# Tuning a minibinder against a universal stress protein

The target is a nucleotide-binding protein of the UspA universal stress family, from Armatimonas. Its site combined a strand running through Val143, Val144 and Val145, a nearby hydrophobic patch including Tyr11, Met35 and Leu113, and helical residues such as Arg33, Leu34 and Asp133.

Target sequence: MKLEPLFRIAYTKILVPVDCTPTSLNVVLQAARLMVPLTGAQMTLLAHVPPTEGTSPEMDTIRQARWKHAEQALDVARKSLRDYGYYVRTRIQVAEDASQALHAEVLENHYDLTVIGSHFGHREEPCAPSEADKLLQGFPVPVVVVDSRGK

Starting binder, 80 residues: GTLRISDMTPEQLAKLMFALMVARRAQKEKVNVIILFTDSNGDKLNFYIKPEKDGSVTVVAVLRYKADPGVVRILRLRLQ

This is the structural model for those sequences.
Amino acid sequence: MKLEPLFRIAYTKILVPVDCTPTSLNVVLQAARLMVPLTGAQMTLLAHVPPTEGTSPEMDTIRQARWKHAEQALDVARKSLRDYGYYVRTRIQVAEDASQALHAEVLENHYDLTVIGSHFGHREEPCAPSEADKLLQGFPVPVVVVDSRGK
Amino acid sequence: GTLRISDMTPEQLAKLMFALMVARRAQKEKVNVIILFTDSNGDKLNFYIKPEKDGSVTVVAVLRYKADPGVVRILRLRLQ
């Protein structure tokens, strides 16, 4: 197999972090519009939940609620993509923050591209490109940064 | 310094072609886009894509070398 046909396929596995905010949904929609899919492209939506320590029933309830909340956010985002031609996957990482979740996810699965919003990391101000580099230092895949405040 | 297309590696050219594809879509959607890329040599090739008010789109490619971080090469393209 020559690599030139696979060259177009090199962006067939796209990773997009998601949380429950409207800003995150805007990032998902912008990713979909900017990365107009080739037939069969996969978009993986990644949520994270913080680690929860303890085995009490109260901690079990909190852990389950956080997981359910992440699943609901992923479901909303997945449904927003229904008119696009992607194969949509959802994943949840146990991680302290979105950057840690991204790094953990790319160690476990292969991706060709990551799309993040300009307010990645819950920043009030858009990240400068150098700040995105610091947050994703050593990140093994190309990163597309989109304006999180799109309509 | 100036980044010339003739000086780009095949890997870097592939990313430029990708960036140009994204630029056409950013032009249509009227959104700014930044693409961050580190090639197999550890060199950083970043693209800054800005739709212009006249309907064109500007793509600036900035190459920084791992071996000499003070050297910066820039390619600027404007697409109608």

The binder's first strand paired with the target's through backbone hydrogen bonds, from binder Ile34 to target Val145 and binder Leu36 to target Val143. Its first helix laid Phe18 on the patch and Glu29 against target Arg33, while its Lys44 formed a salt bridge with target Asp133.

Each trial made substitutions in the best binder so far, the incumbent, and was compared with it. All structures and outcomes here were computed rather than measured, and real binding may differ.

## Trial 1: Glu29 to Arg, Phe37 to Leu

Together, Glu29 to Arg and Phe37 to Leu had no clear effect on predicted binding. Arg29 still lay against target Arg33, despite their like charges, and Leu37 kept the contact with target Pro142. Binder Phe18 gained target Ile9, but the Lys44 salt bridge and some strand packing disappeared. The incumbent stayed.

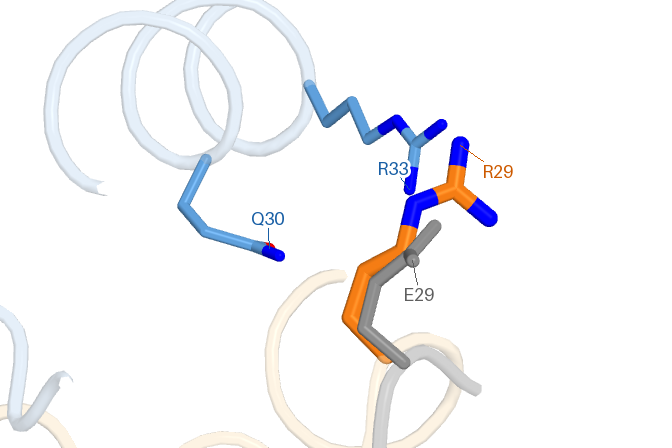
Glu29 to Arg near target Gln30 and Arg33, with the old side chain gray, the new one orange and target residues blue. Each close-up shows one of several predicted models, with close polar atoms joined by dashes; the text counts only contacts that most of the models share.

## Trial 2: Phe18 to Tyr, Phe37 to Tyr

The predicted change in binding for Phe18 to Tyr with Phe37 to Tyr was a large decrease. Tyr37 still met target Pro142, but Tyr18 lost target Tyr11 and only grazed Met35 and Leu113. A hydroxyl may be hard to accommodate in that greasy patch, although both rings acquired one.

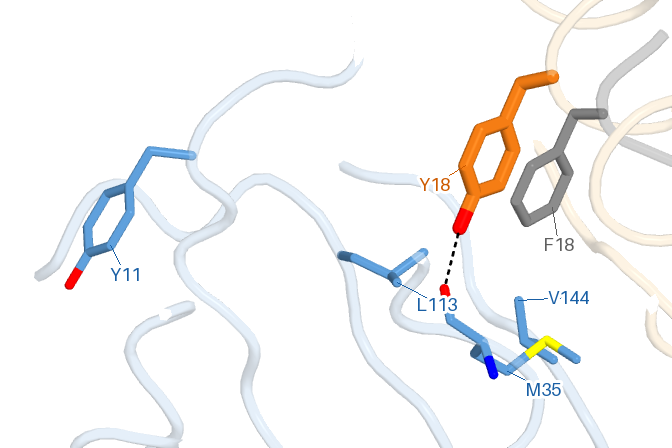
Phe18 to Tyr, with target Tyr11, Met35, Leu113 and Val144.

## Trial 3: Phe18 to Gln, Ile35 to Ala

Phe18 to Gln and Ile35 to Ala rendered the binder far less potent in the prediction, and it could not be placed reliably on the target. One substitution put a polar amide where a ring had been, and the other shortened the side chain covering target Val144. Either could have removed important hydrophobic contact.

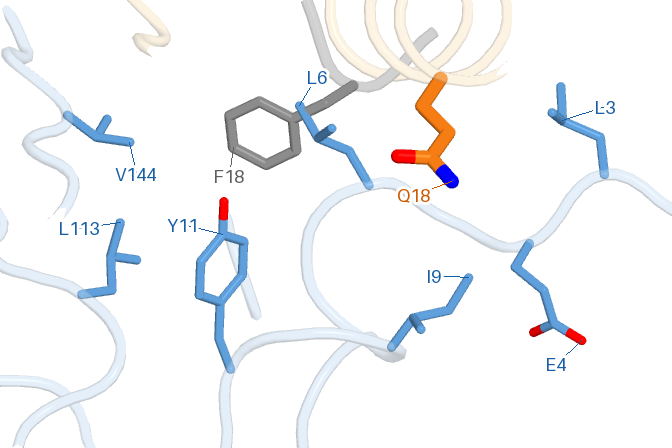
Phe18 to Gln, with target residues including Ile9, Tyr11 and Leu113.

## Trial 4: Phe18 to Ala, Ile34 to Met

Against the target, the Phe18 to Ala, Ile34 to Met variant was predicted to perform worse than the incumbent. Ala18 retained target Tyr11 but could not reach Met35 or Leu113. Met34 kept its backbone bond and added packing against target Val145, apparently too little to offset the missing ring and binder Leu36's lost packing with target Val143.

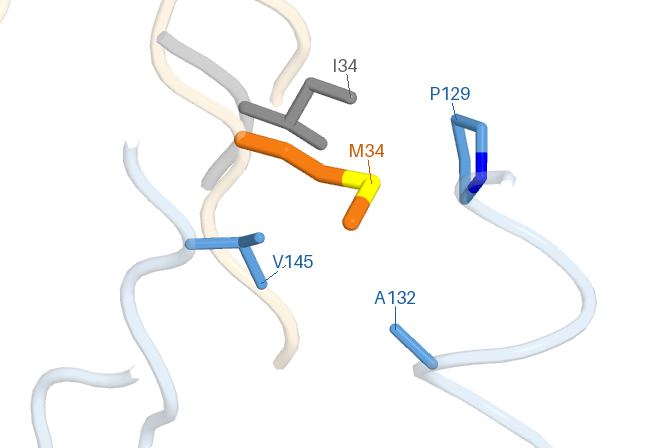
Ile34 to Met, with target Pro129, Ala132 and Val145.

## Trial 5: Phe18 to Leu, Asn46 to Pro

If tested, Phe18 to Leu with Asn46 to Pro would be expected to come out behind the incumbent. Leu18, like alanine, held only target Tyr11. Pro46 lost asparagine's faint contact with target Asp133. Proline also lacks a backbone NH, so it may have disturbed the binder's second strand.

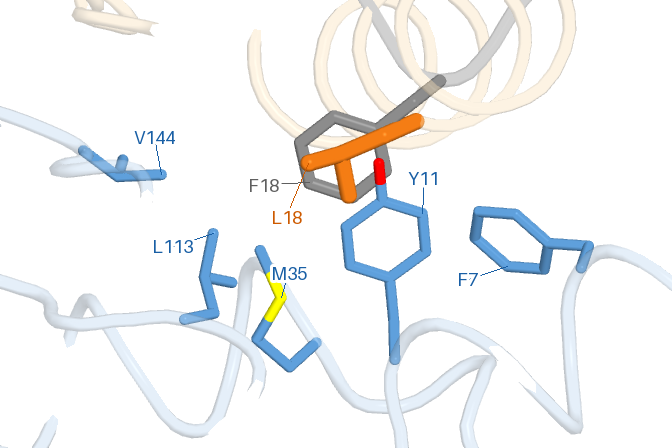
Phe18 to Leu, with target Phe7, Tyr11, Met35, Leu113 and Val144.

## Trial 6: Val22 to Tyr, Leu36 to Tyr

Under Val22 to Tyr and Leu36 to Tyr, the modelled interaction was disfavoured. Both rings found more surface: Tyr22 against target Leu34, Met35 and Val144, and Tyr36 against target Ala132, Leu136, Val143 and Val145. However, the binder shifted, and its Glu29, Val33 and Ile34 lost packing contacts. The added bulk probably displaced the existing fit.

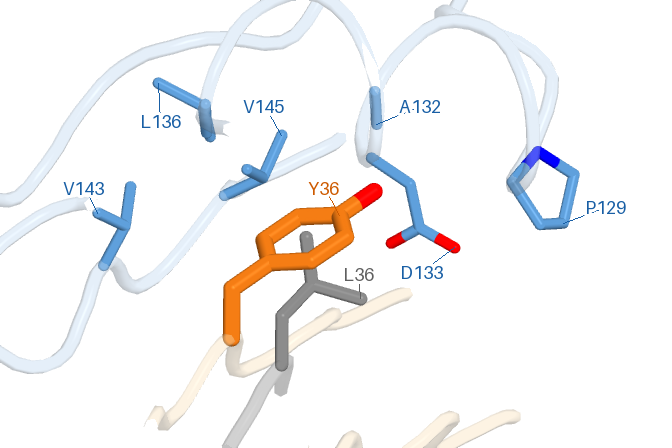
Leu36 to Tyr, with target residues including Ala132, Leu136, Val143 and Val145.

## Trial 7: Val22 to Trp, Glu29 to Ile

Introducing Val22 to Trp and Glu29 to Ile greatly impaired predicted binding. Trp22 reached the same target residues as Tyr22 had, and Ile29 touched target Arg33 and Leu34. Meanwhile binder Phe18 lost target Leu113, and binder Ile35 lost target Val144. A large ring at 22 may have crowded its neighbours.

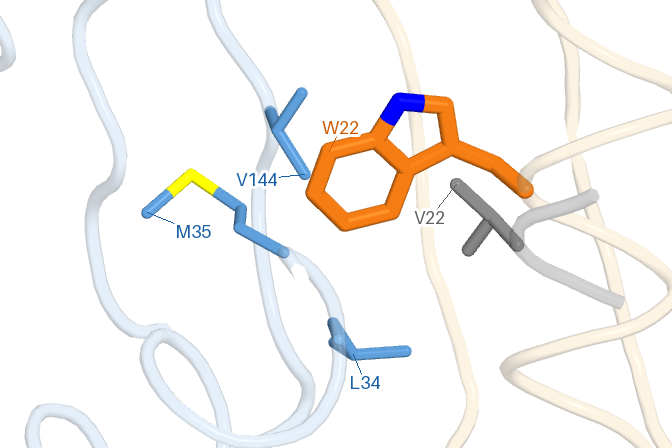
Val22 to Trp, with target Leu34, Met35 and Val144.

## Trial 8: Asn32 to Gln, Ile34 to Val

For Asn32 to Gln with Ile34 to Val, the computed change in binding was negligible. Gln32, in a loop, skimmed target Val145, Val146 and Asp147 just as asparagine had. Val34 preserved the contact with target Pro129 and the backbone bond to Val145. These conservative substitutions changed little, and neither was kept.

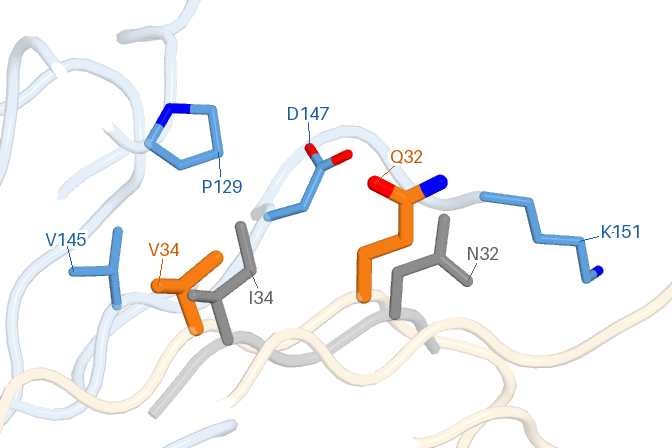
Ile34 to Val and Asn32 to Gln, with target Pro129, Val145, Asp147 and Lys151.

## Trial 9: Val33 to Trp, Asn46 to Tyr

Val33 to Trp and Asn46 to Tyr made the binder a far weaker predicted partner, with no dependable placement. Binder Val33 had nestled against target Leu34 at the start of the paired strand, where tryptophan might not fit. Without a trustworthy structure, Tyr46 was also a suspect.

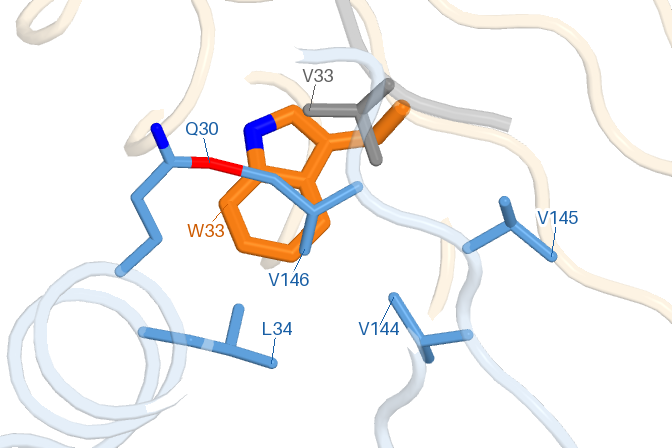
Val33 to Trp, with target Gln30, Leu34 and Val144 through Val146.

## Trial 10: Phe18 to Ile, Ile34 to Phe

The Phe18 to Ile, Ile34 to Phe variant performed on par with the incumbent in the prediction and was not kept. Ile18 touched target Ala10 and Tyr11, giving up Met35 and Leu113. Phe34 added packing against target Val145, while binder Lys15 and Met17 found target Pro142 and Leu6, respectively. These gains may have compensated for the smaller side chain at 18.

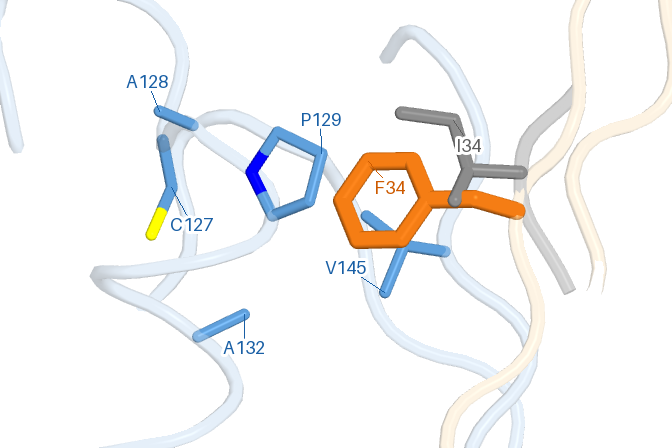
Ile34 to Phe, with target Cys127, Ala128, Pro129, Ala132 and Val145.

## Trial 11: Phe18 to Val, Val33 to Glu

In a test, Phe18 to Val with Val33 to Glu would be expected to fall far behind the incumbent. No convincing complex emerged. Valine offered the hydrophobic patch less surface, and glutamate put a charge where the binder had met target Leu34. Both were plausible liabilities.

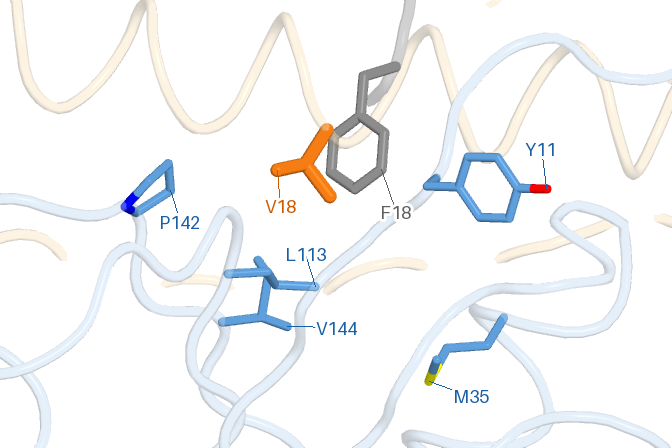
Phe18 to Val, with target Tyr11, Met35, Leu113, Pro142 and Val144.

## Trial 12: Val22 to Ala, Val33 to Ala

With Val22 to Ala and Val33 to Ala, the predicted interaction was strongly disfavoured. Position 22 lost its light touch on target Met35, and both alanines merely brushed target Leu34. Trimming the valines probably left this corner underfilled, despite new contacts elsewhere along the binder's helix.

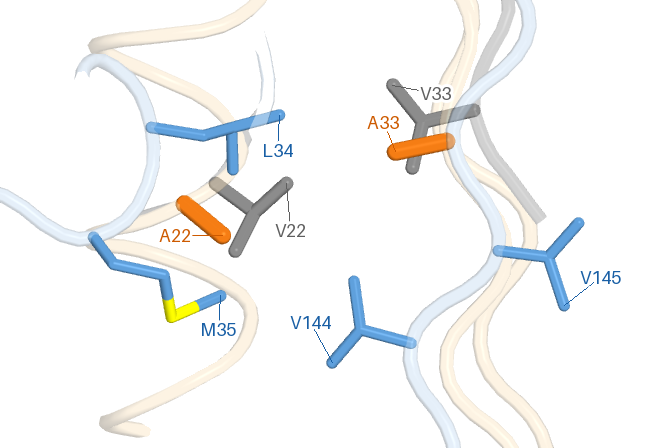
Val33 to Ala and Val22 to Ala, with target Leu34, Met35, Val144 and Val145.

## Trial 13: Phe18 to Met, Ile34 to Thr

Introducing Phe18 to Met and Ile34 to Thr improved predicted binding, and this design became the incumbent. Flexible, nonpolar Met18 lay against target Tyr11 and Pro142, leaving Met35 and Leu113. Thr34 lost target Pro129 but kept the backbone bond to Val145, and binder Leu36 moved its packing from target Val143 to Val145. Threonine suits strands, but the contacts did not clearly explain the gain.

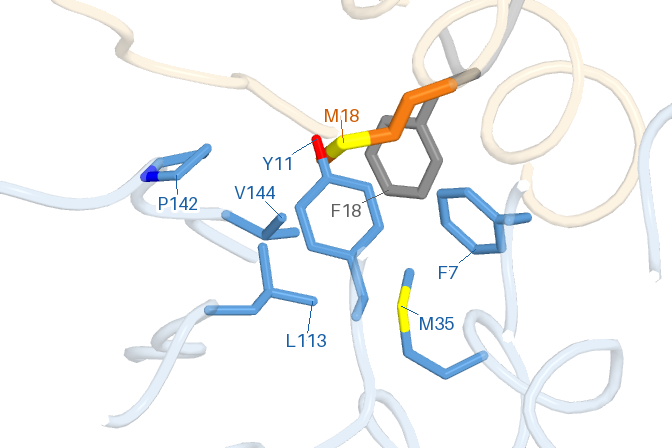
Phe18 to Met, with target residues including Tyr11, Met35, Leu113 and Pro142.

## Trial 14: Met18 to Lys, Ile35 to Thr

The computed effect of Met18 to Lys with Ile35 to Thr was a large decrease in binding, and the binder's position became uncertain. Lysine brought a charge to the hydrophobic patch, while threonine brought a hydroxyl to the position facing target Val144. As in trial 3, the two positions lost hydrophobic character together, so their effects could not be separated.

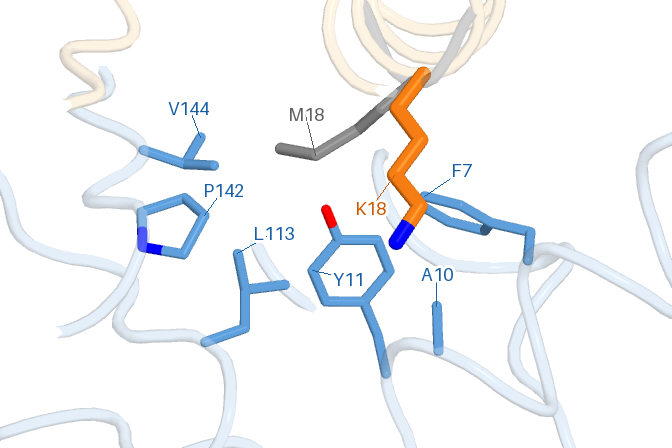
Met18 to Lys, laid onto the earlier design's pose, with target residues including Tyr11, Leu113 and Pro142.

## Trial 15: Glu29 to Lys, Asn32 to Ile

Glu29 to Lys and Asn32 to Ile left the binder much less potent in the model. Lys29 stopped packing against target Arg33 while placing a positive charge near it. Ile32 made a backbone bond to target Asp147. Repulsion may have contributed, but arginine at 29 was tolerated in trial 1, so charge alone seemed an incomplete explanation.

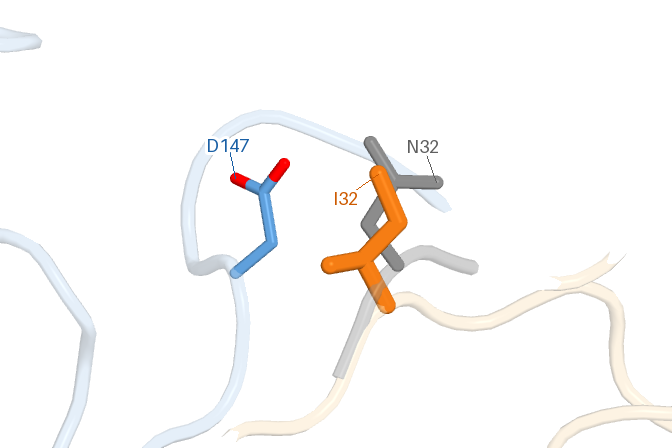
Asn32 to Ile, with target Asp147.

## Trial 16: Met18 to Phe, Glu29 to Tyr

The Met18 to Phe, Glu29 to Tyr variant was predicted to outperform the incumbent and replaced it, carrying Thr34 forward. The restored Phe18 spanned target Ile9, Tyr11, Met35 and Leu113, and binder Leu36 returned to target Val143. Tyr29 lay against target Arg33, where an aromatic face could complement the positive guanidinium group. Either substitution, or both, could have supplied the gain.

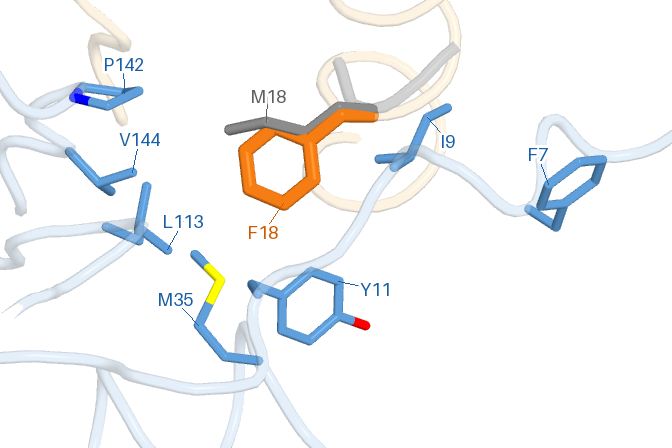
Met18 to Phe, with target residues including Ile9, Tyr11, Met35 and Leu113.

## Trial 17: Val31 to Leu, Leu36 to Thr

Put to a test, Val31 to Leu with Leu36 to Thr would be expected to trail the incumbent. Leu31 made firmer contact from its loop, against target Gln30 and Leu34. Thr36 kept its backbone bond but lost leucine's packing against target Ala132, Asp133 and Val143. The shorter, more polar side chain probably cost more than the loop gained.

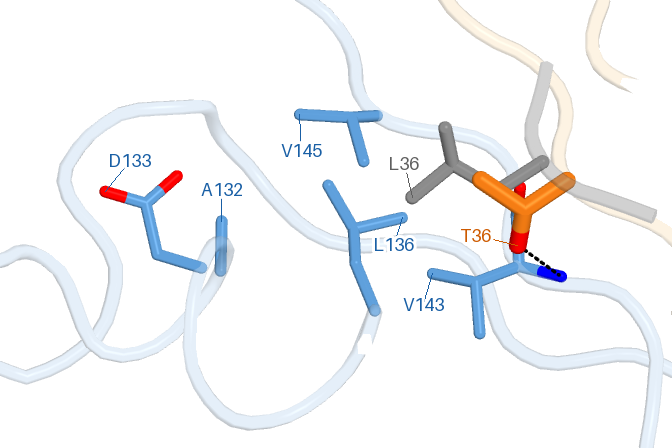
Leu36 to Thr, with target Ala132, Asp133, Leu136, Val143 and Val145.

## Trial 18: Tyr29 to Arg, Thr34 to Val

Under Tyr29 to Arg and Thr34 to Val, the computed interaction was less favourable. Arg29 still touched target Arg33, but with a like charge in place of a ring. Val34 retained the backbone bond, while binder Val33 and Ile35 lost their packing against target Leu34 and Val144, respectively. The strand seemed less well seated, though neither substitution could be singled out.

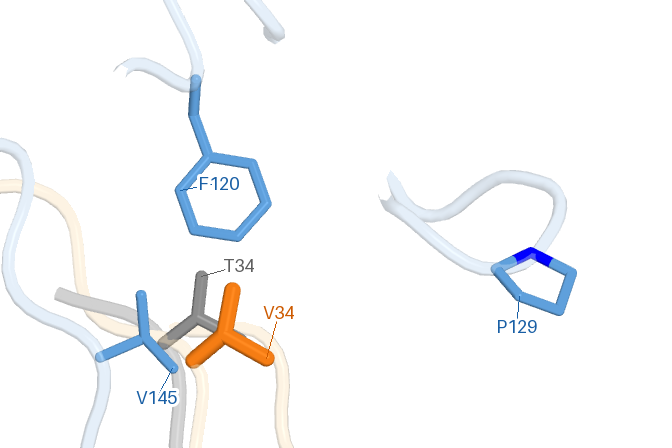
Thr34 to Val, with target Phe120, Pro129 and Val145.

## Trial 19: Asn32 to Asp, Gln80 to Asn

Asn32 to Asp and Gln80 to Asn left predicted binding essentially unchanged, and the incumbent stayed. Asp32 kept the packing and backbone bond that Asn32 made with target Asp147 in this design, despite the like charges. Position 80 made no lasting target contact in either form.

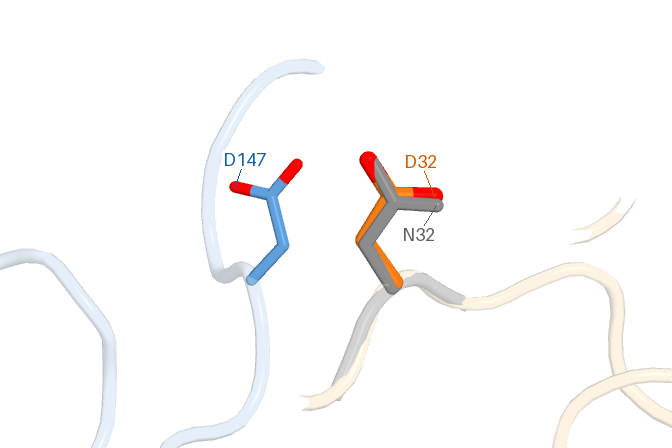
Asn32 to Asp, with target Asp147.

## The resulting design

The best design came from trial 16 and was predicted to bind far better than the start, with a confidently modelled interface. It differed only by Glu29 to Tyr and Ile34 to Thr, neither of which was tried alone.

Final binder: GTLRISDMTPEQLAKLMFALMVARRAQKYKVNVTILFTDSNGDKLNFYIKPEKDGSVTVVAVLRYKADPGVVRILRLRLQ

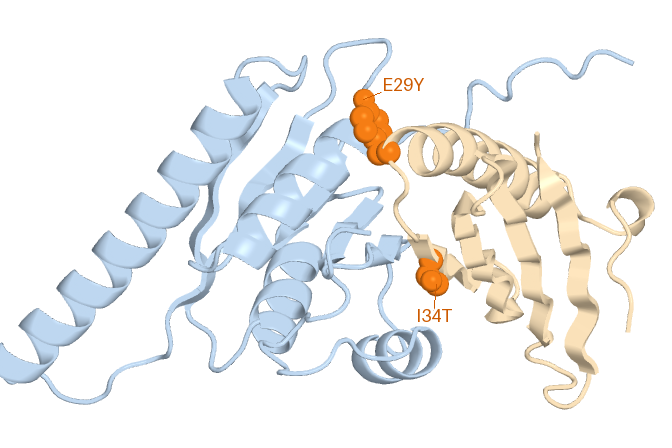
The whole final complex, with the target pale blue, the binder pale orange and side chains that differ from the start as orange spheres.

## What this target wants from a binder

The predictions favoured a strand paired through backbone bonds from binder positions 34 and 36 to target Val145 and Val143, extended by position 32 to Asp147. Along it, they favoured medium hydrophobic side chains: binder Val33 against target Leu34, Ile35 against Val144, and Leu36 against Ala132, Asp133 and Val143. Position 34 was more permissive, with threonine in both improved designs. Binder Phe37 against target Pro142 and the Lys44 salt bridge to target Asp133 remained in the best design, though trial 1 held level without the ring or the bridge.

On the binder's helix, the predictions favoured a sizeable nonpolar residue at 18. Phenylalanine covered the target's Tyr11 patch most broadly, while methionine and isoleucine were workable alongside changes at 34. Valine at 22 and tyrosine at 29, facing target Arg33, completed the preferred set, with binder Arg25 hydrogen bonding to that arginine's backbone.

Because substitutions came in pairs, the cautions are inferences. The predictions argued against polar or charged groups at binder position 18, large rings at 22 or 33, charge at 33, shrinking both 22 and 33, small or polar replacements at 35 and 36, and trading Tyr29 for a positive charge. Above all, they favoured side chains that filled the surface without unseating their neighbours.